Mutations in a minibinder against a Cytophagales DUF2384 protein

The target is a DUF2384 domain-containing protein from Cytophagales, possibly a single domain of the full protein.

Target sequence: MTVRMVNERLGGYGVLKHAVNNSFDLALLAEKGIPKAAIQHLADSAGIDAREIIALLPVTPRNLLRYDETDLLSNVVSDHLIALADLFAVGTRVLGNEYFLDWLHREILALGNEKPIHYLRTHAGIDLVKTELGRMEHGIFA

Starting binder sequence: EYKNRQVKEEKHGGKIYKLRIDYNLEDIQGDIKLLIIASLFEEQEDGSFKEIILLMYVIPGFGKIKSKKKLDEYVERAEKKILALFEEVISQ

Structure prediction before any mutation:
Amino acid sequence: MTVRMVNERLGGYGVLKHAVNNSFDLALLAEKGIPKAAIQHLADSAGIDAREIIALLPVTPRNLLRYDETDLLSNVVSDHLIALADLFAVGTRVLGNEYFLDWLHREILALGNEKPIHYLRTHAGIDLVKTELGRMEHGIFA
Amino acid sequence: EYKNRQVKEEKHGGKIYKLRIDYNLEDIQGDIKLLIIASLFEEQEDGSFKEIILLMYVIPGFGKIKSKKKLDEYVERAEKKILALFEEVISQ
Repeated sequence: MTVRMVNERLGGYGVLKHAVNNSFDLALLAEKGIPKAAIQHLADSAGIDAREIIALLPVTPRNLLRYDETDLLSNVVSDHLIALADLFAVGTRVLGNEYFLDWLHREILALGNEKPIHYLRTHAGIDLVKTELGRMEHGIFA
Repeated sequence: EYKNRQVKEEKHGGKIYKLRIDYNLEDIQGDIKLLIIASLFEEQEDGSFKEIILLMYVIPGFGKIKSKKKLDEYVERAEKKILALFEEVISQ
């Protein structure tokens, strides 16, 4: 999705403390690490409980409790958080926020009768869910 | 003039199955879209119904499609796919 939408979902300049205007800026953010506070901002923008977002990240909730809000997440966690922000931007664009949230928690035939949110712990799973959103939007056109 | 909902019921193997198709017009980020939401429900032992399948199709730019014939064609394609799936699942 667009870099601007990812930036906004993570809390913008006020949280990230860096200008994010292009894909290079996102790549640098993933390398430097994203502040822990961005997790809550993503949760708020998506209307999802922050604990659900944390459950998707490659970090334990207990380990995350050791972080202050301004502490930088590891580059693996930061990269995944960016990927989630992108997915949520796509899903909201395709279905709108309310239907996308409902859809994330319902068993979907095309996804093996599993909830889409259960795929979001990996980049491969995020890509699978993004592909299904694309099929829903484009799959009836010849 | 806008479809709101279709419901189809069928009994198979001693169970009742219900297909519900909702047609929702939504303004999403300035794009008027038609969301076609198909839910298949299966009768449970206690007489309640459980959603066992959810399938969605999205027609973006719904308000910009000038040909009613083309719009009807897109909707009909989605409906055919939904109905074919309904019959396939209940025959399992």

The target's site has a mostly helical patch from Thr92 to Trp103, a loop from Arg106 to Asn113, and a helical stretch from Arg135 to Phe141. The 92-residue binder meets it mainly with strands 2, 3 and 4 and a helix. All structures described here, and every gain, loss or lack of change, are computed estimates rather than measurements. Each candidate mutates the best binder so far, called the reference, which is initially the starting design.

With p.Gln29His, predicted affinity decreases. Gln29, in a binder loop, rests against target Arg93, whereas histidine only grazes target Thr92. The lost contact may contribute, or the rigid ring may simply fit this surface poorly.

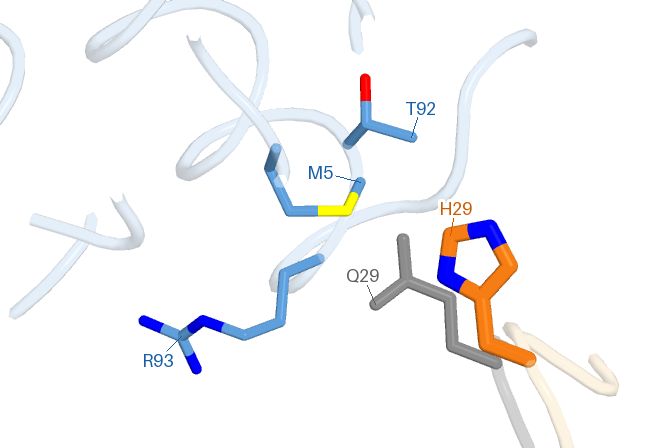
The p.Gln29His site, with the old side chain gray, the new one orange, and target Met5, Thr92 and Arg93 blue. Dashes in these pictures mark polar contacts in a single prediction; a bond that most other predictions lack is treated as absent in the text.

The p.Ile32Pro candidate scores far below the reference. Neither residue makes lasting contact with the target from this strand 3 position, but binder Lys33 loses its salt bridge to target Glu137 and binder Ile59 leaves target Ile140. New contacts from binder Lys81 do not compensate. Proline lacks a backbone NH and probably distorts the strand.

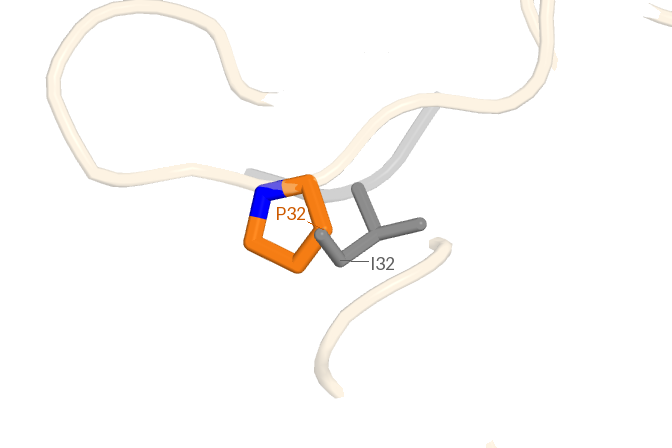
The p.Ile32Pro site, with no target residue near enough to draw.

The pair p.Leu35Val/p.Leu54Gln is predicted to be strongly deleterious, and no reliable complex emerges. In the reference, Leu35 on strand 3 contacts target Tyr99, and Leu54 on strand 4 lies against target Arg106 and Ile108. Shortening one leucine or making the other polar could each undermine nonpolar packing.

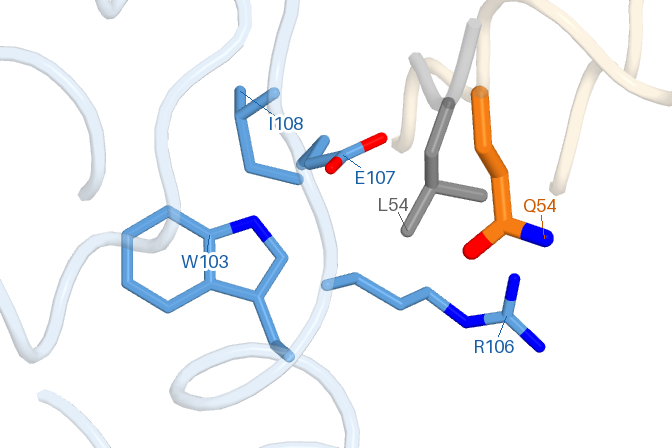
The p.Leu54Gln site beside target Trp103, Arg106, Glu107 and Ile108.

For p.Leu35Ile/p.Arg77Lys, the predicted effect is neutral. Isoleucine keeps target Tyr99 and adds Leu95, while lysine on the binder helix loses arginine's hydrogen bond to the backbone of target Ile140. The effects may cancel, or both may be small, and neither mutation is kept.

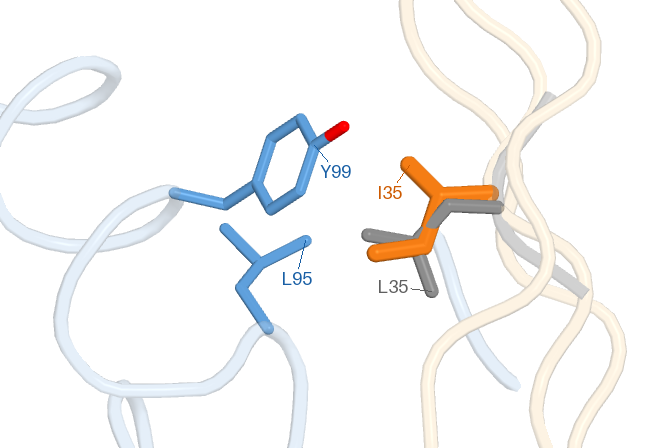
The p.Leu35Ile site with target Leu95 and Tyr99.

The p.Gln29Val/p.Ile53Met candidate is predicted to bind worse. Valine gives up the contact with target Arg93, methionine on strand 4 still meets target Leu109, and binder Val58 stops packing against target Met136. Either mutation could be responsible.

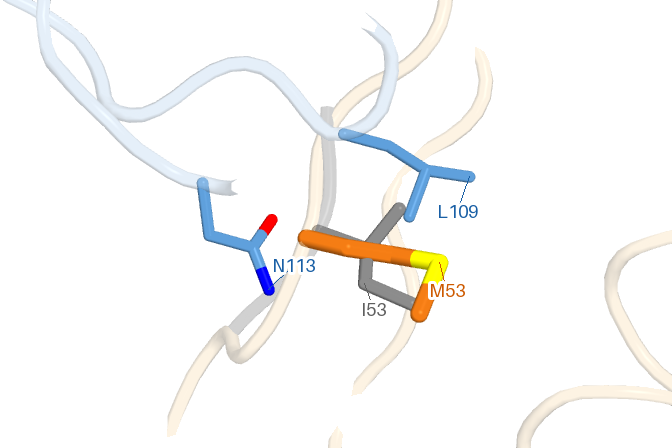
The p.Ile53Met site near target Leu109 and Asn113.

The pair p.Tyr74Ser/p.Leu85Val scores about level with the reference and is not retained. On the binder helix, Tyr74 lies against target Phe141 and Leu85 against target Leu109, and the smaller replacements only brush those partners. Meanwhile, the backbone of binder Ile52 gains a hydrogen bond to target Asn113, and binder Val58 reaches target Glu137. The two helix contacts appear either dispensable or replaceable by these gains.

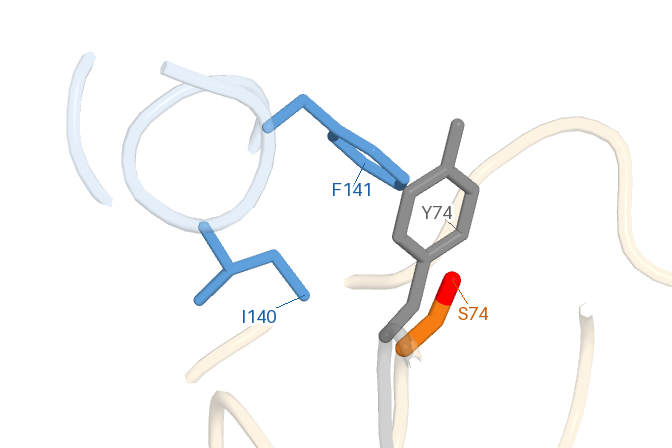
The p.Tyr74Ser site next to target Ile140 and Phe141.

With p.Ile28Trp, the modelled interface deteriorates sharply, and the binder cannot be placed with confidence. Ile28 on strand 2 nestles against target Arg93, Leu95 and Gly96, where an indole is probably too bulky.

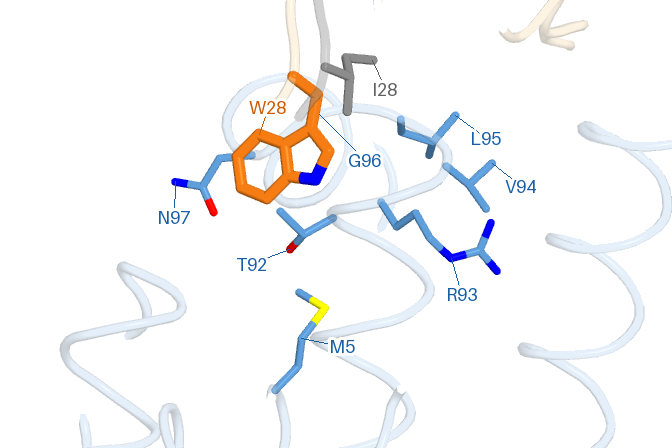
The p.Ile28Trp site among target Met5 and residues Thr92 through Asn97.

The p.Ile28Leu/p.Ile53Leu candidate is predicted to bind far worse, with no dependable arrangement of the two chains. The original isoleucines contact the target patch around Leu95 and target Leu109, respectively. Leucine has the same size and similar hydrophobicity, so shape is the likely issue: isoleucine branches at the beta carbon, which suits a strand. The pair does not reveal which position is the sensitive one.

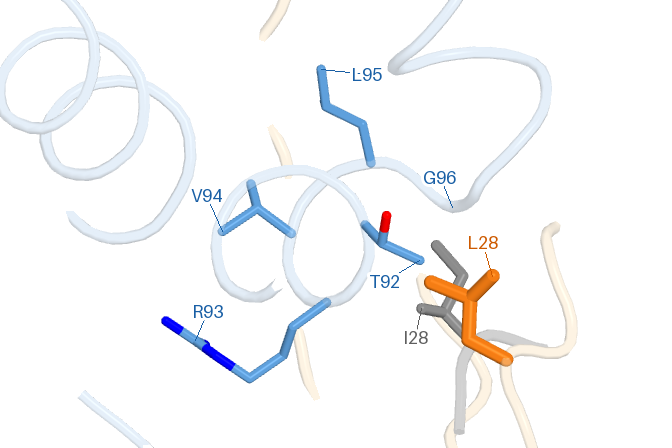
The p.Ile28Leu site facing target Thr92, Arg93, Val94, Leu95 and Gly96.

For p.Lys33Asn/p.Glu51Trp, predicted affinity decreases greatly, and the model of the complex is too uncertain to interpret. In the reference, binder Lys33 hydrogen-bonds to the backbone of target Arg93 and Val94 and pairs with target Glu137, despite the nearby positive charge of Arg93. Binder Glu51 forms a salt bridge with target Arg106. Both replacements are uncharged, and asparagine is probably too short to reach lysine's partners, but their separate costs are unknown.

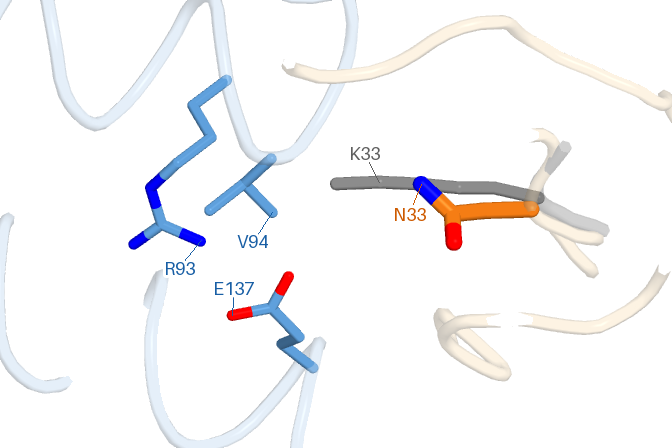
The p.Lys33Asn site, overlaid on the reference pose, with target Arg93, Val94 and Glu137.

The single mutation p.Leu54Asp scores far below the reference and yields no trustworthy binding mode. Leucine lies against target Arg106 and Ile108. Although an acid might seem a good partner for the arginine, this spot appears to need nonpolar packing, and stripping water from a carboxylate beside Ile108 would be costly.

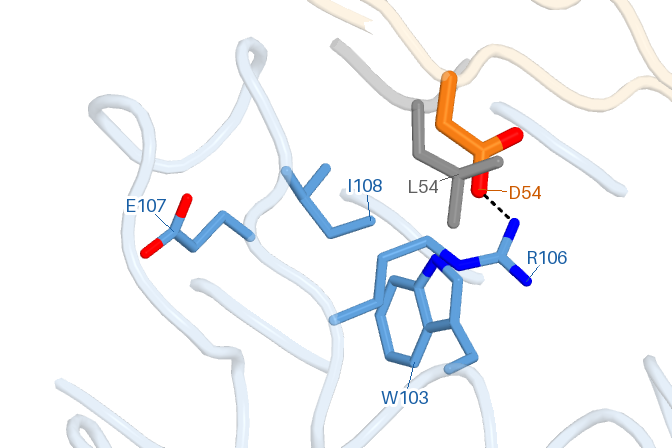
The p.Leu54Asp site with target Trp103, Arg106, Glu107 and Ile108.

With p.Pro60Lys, predicted affinity is essentially unchanged. Proline in this binder loop touches target Glu137 and Phe141, while lysine touches target Glu137 and His138 without forming a salt bridge. Elsewhere, binder Tyr74 and Ala78 reach target Ile140, and the backbone of binder Ile52 bonds to target Asn113. The added contacts bring no net benefit, and proline stays.

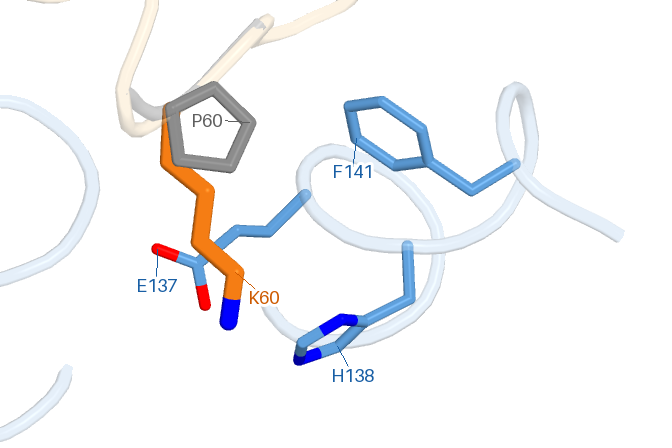
The p.Pro60Lys site near target Glu137, His138 and Phe141.

The pair p.Leu54Gln/p.Val58Phe is predicted to be highly deleterious, leaving the binder's placement unresolved. Position 54 again trades its leucine against target Arg106 and Ile108 for a polar group. Binder Val58 both packs against target Met136 and shares a main-chain hydrogen bond with it, which a large ring could push apart. The change at 54 might suffice to explain the loss, so phenylalanine cannot be judged alone.

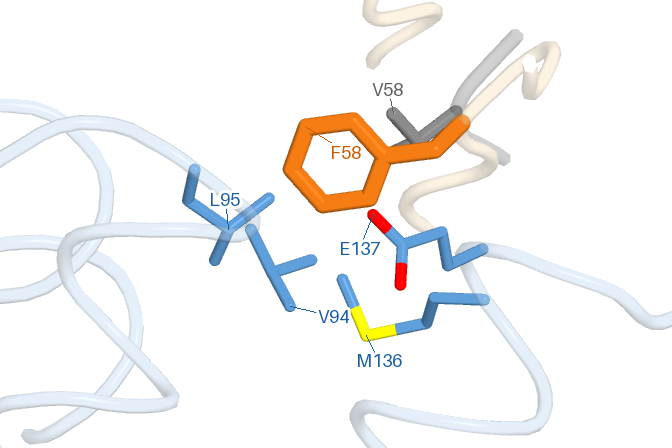
The p.Val58Phe site, overlaid on the reference pose, with target Val94, Leu95, Met136 and Glu137.

The p.Glu51Val candidate is predicted to bind worse. The salt bridge from strand 4 to target Arg106 gives way to a glancing contact. No other contact changes, which suggests that negative charge near this arginine is useful.

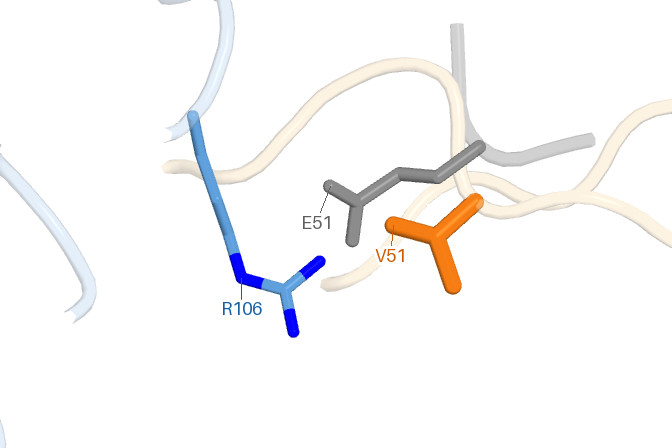
The p.Glu51Val site opposite target Arg106.

With p.Ile52Thr, the modelled interface improves greatly, and this candidate becomes the reference. Isoleucine only skims target Asn113, whereas threonine settles against target Glu107. Its neighbours engage the same loop: binder Lys50 forms a salt bridge with target Glu107, and binder Ile53 gains a main-chain hydrogen bond to Glu107 and packing against target Arg106. A smaller, polar residue that is still beta-branched may let strand 4 pair more closely with the loop. The gain comes even though binder Asn24 and Glu26 lose their hydrogen bonds to target Tyr99.

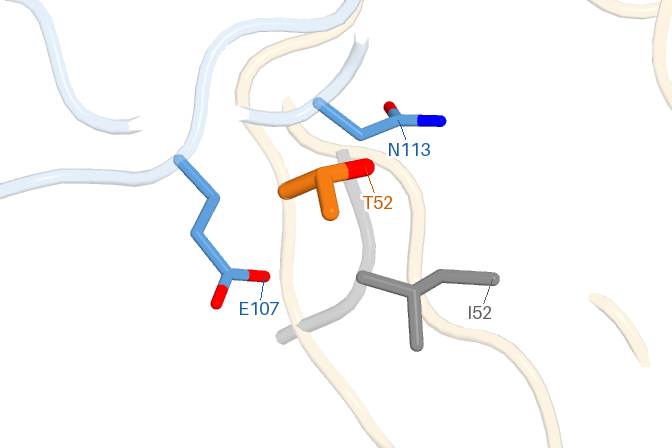
The p.Ile52Thr site with target Glu107 and Asn113.

On the Thr52 reference, p.Ile37Phe is predicted to be neutral and is not adopted. Both side chains reach from strand 3 to target Tyr99. Binder Asn24 and Glu26 recover contacts with that tyrosine, but binder Met56 leaves it, and binder Thr52 and Tyr57 part from target Glu107 and Gly139, respectively. The ring seems to fit by exchanging some contacts for others.

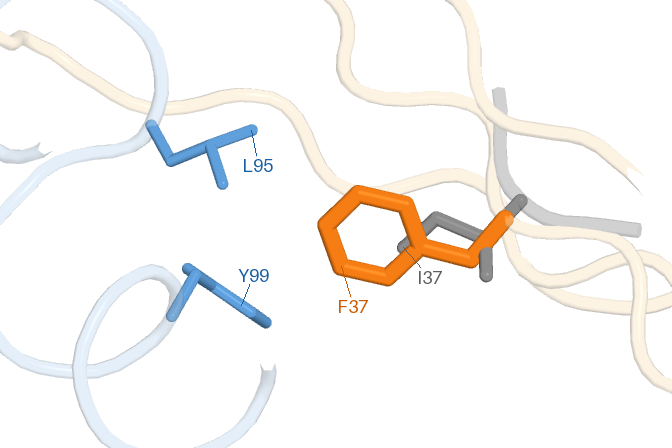
The p.Ile37Phe site beside target Leu95 and Tyr99.

The p.Gln29Ser candidate scores about the same as the reference, so glutamine remains. Serine loses the contact with target Arg93 and finds no stable substitute. That contact therefore looks unnecessary, at least with Thr52 present, and its loss may not be the whole explanation for the earlier histidine and valine candidates.

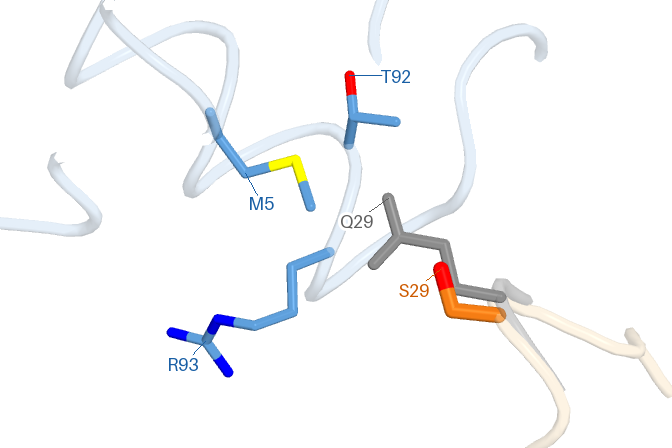
The p.Gln29Ser site near target Met5, Thr92 and Arg93.

For p.Leu54Val, predicted affinity decreases. In the current reference, Leu54 only grazes target Leu109, and valine actually packs against it more fully. Binder Asn24 and Glu26 also return to target Tyr99. However, binder Ile28, Thr52 and Met56 lose their respective contacts with target Arg93, Glu107 and Tyr99. The shorter side chain may change how the whole sheet sits, since the local contact does not explain the result.

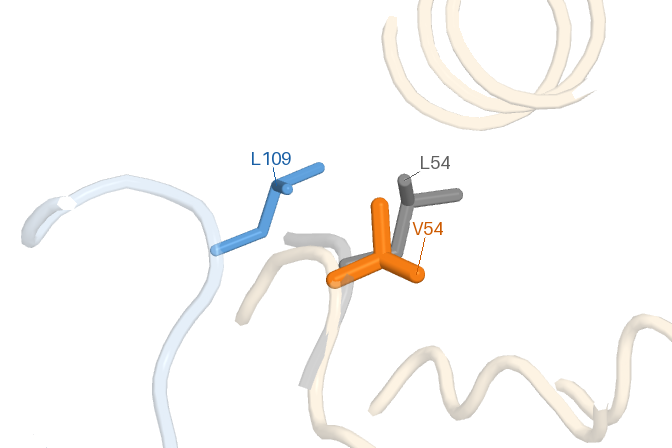
The p.Leu54Val site next to target Leu109.

With p.Ile37Gln/p.Ser39Asp, predicted affinity increases, and both mutations enter the reference. Glutamine trades isoleucine's packing against target Tyr99 for light contact with Tyr99 and Arg106. Further along strand 3, Ser39 has no consistent partner, whereas aspartate forms a salt bridge with target Arg106. Binder Asn24 and Glu26 regain contacts with target Tyr99, while binder Met56 leaves target Tyr99 and Trp103 and binder Tyr57 leaves target Gly139. The added charge pair is a plausible contributor, but neither mutation is tested alone.

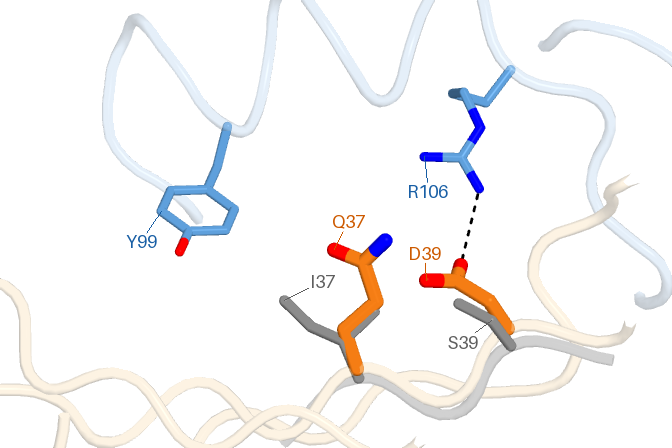
The p.Ile37Gln/p.Ser39Asp sites with target Tyr99 and Arg106.

The best design overall carries p.Ile37Gln/p.Ser39Asp/p.Ile52Thr. It is predicted to bind far better than the starting design, and its interface is modelled with confidence.

Final binder sequence: EYKNRQVKEEKHGGKIYKLRIDYNLEDIQGDIKLLIQADLFEEQEDGSFKETILLMYVIPGFGKIKSKKKLDEYVERAEKKILALFEEVISQ

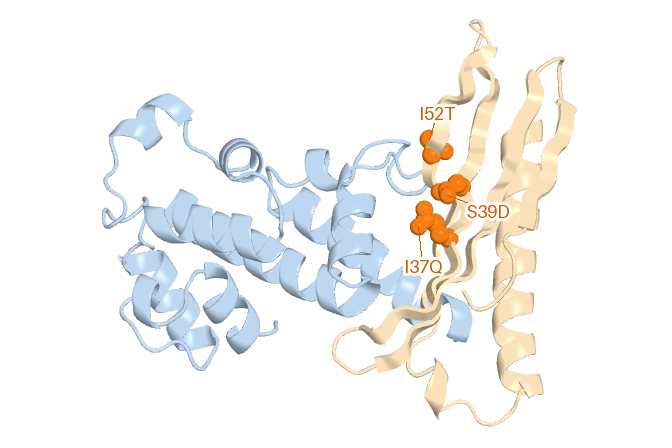
The whole final complex, with the target pale blue, the binder pale orange, and the side chains that differ from the start as orange spheres.

The predictions favor a binder whose strand 4 makes main-chain hydrogen bonds with two parts of the target: from Ile53 to target Glu107 and Leu109, and from Val58 to target Met136. Threonine at binder position 52 gives the largest predicted gain. Around the target loop, the models favor complementary charge, with binder Glu51 and Asp39 (the latter tested only with Gln37) facing target Arg106 and binder Lys50 facing target Glu107. They also favor keeping binder Ile28 against the target patch around Leu95, and leucine at binder position 54. Binder Lys33, which bonds to the target backbone, and an aliphatic residue at 35 against target Tyr99 look worth preserving, though that evidence comes from paired mutations.

The binder helix covers target Leu109, Ile140 and Phe141 but tolerates the substitutions tried, as does loop position 60, and position 29 accepts serine. The predictions disfavor proline at binder position 32, a bulky ring at 28, histidine at 29, a polar or shorter residue at 54, loss of the acid at 51, and exchanging both Ile28 and Ile53 for leucine.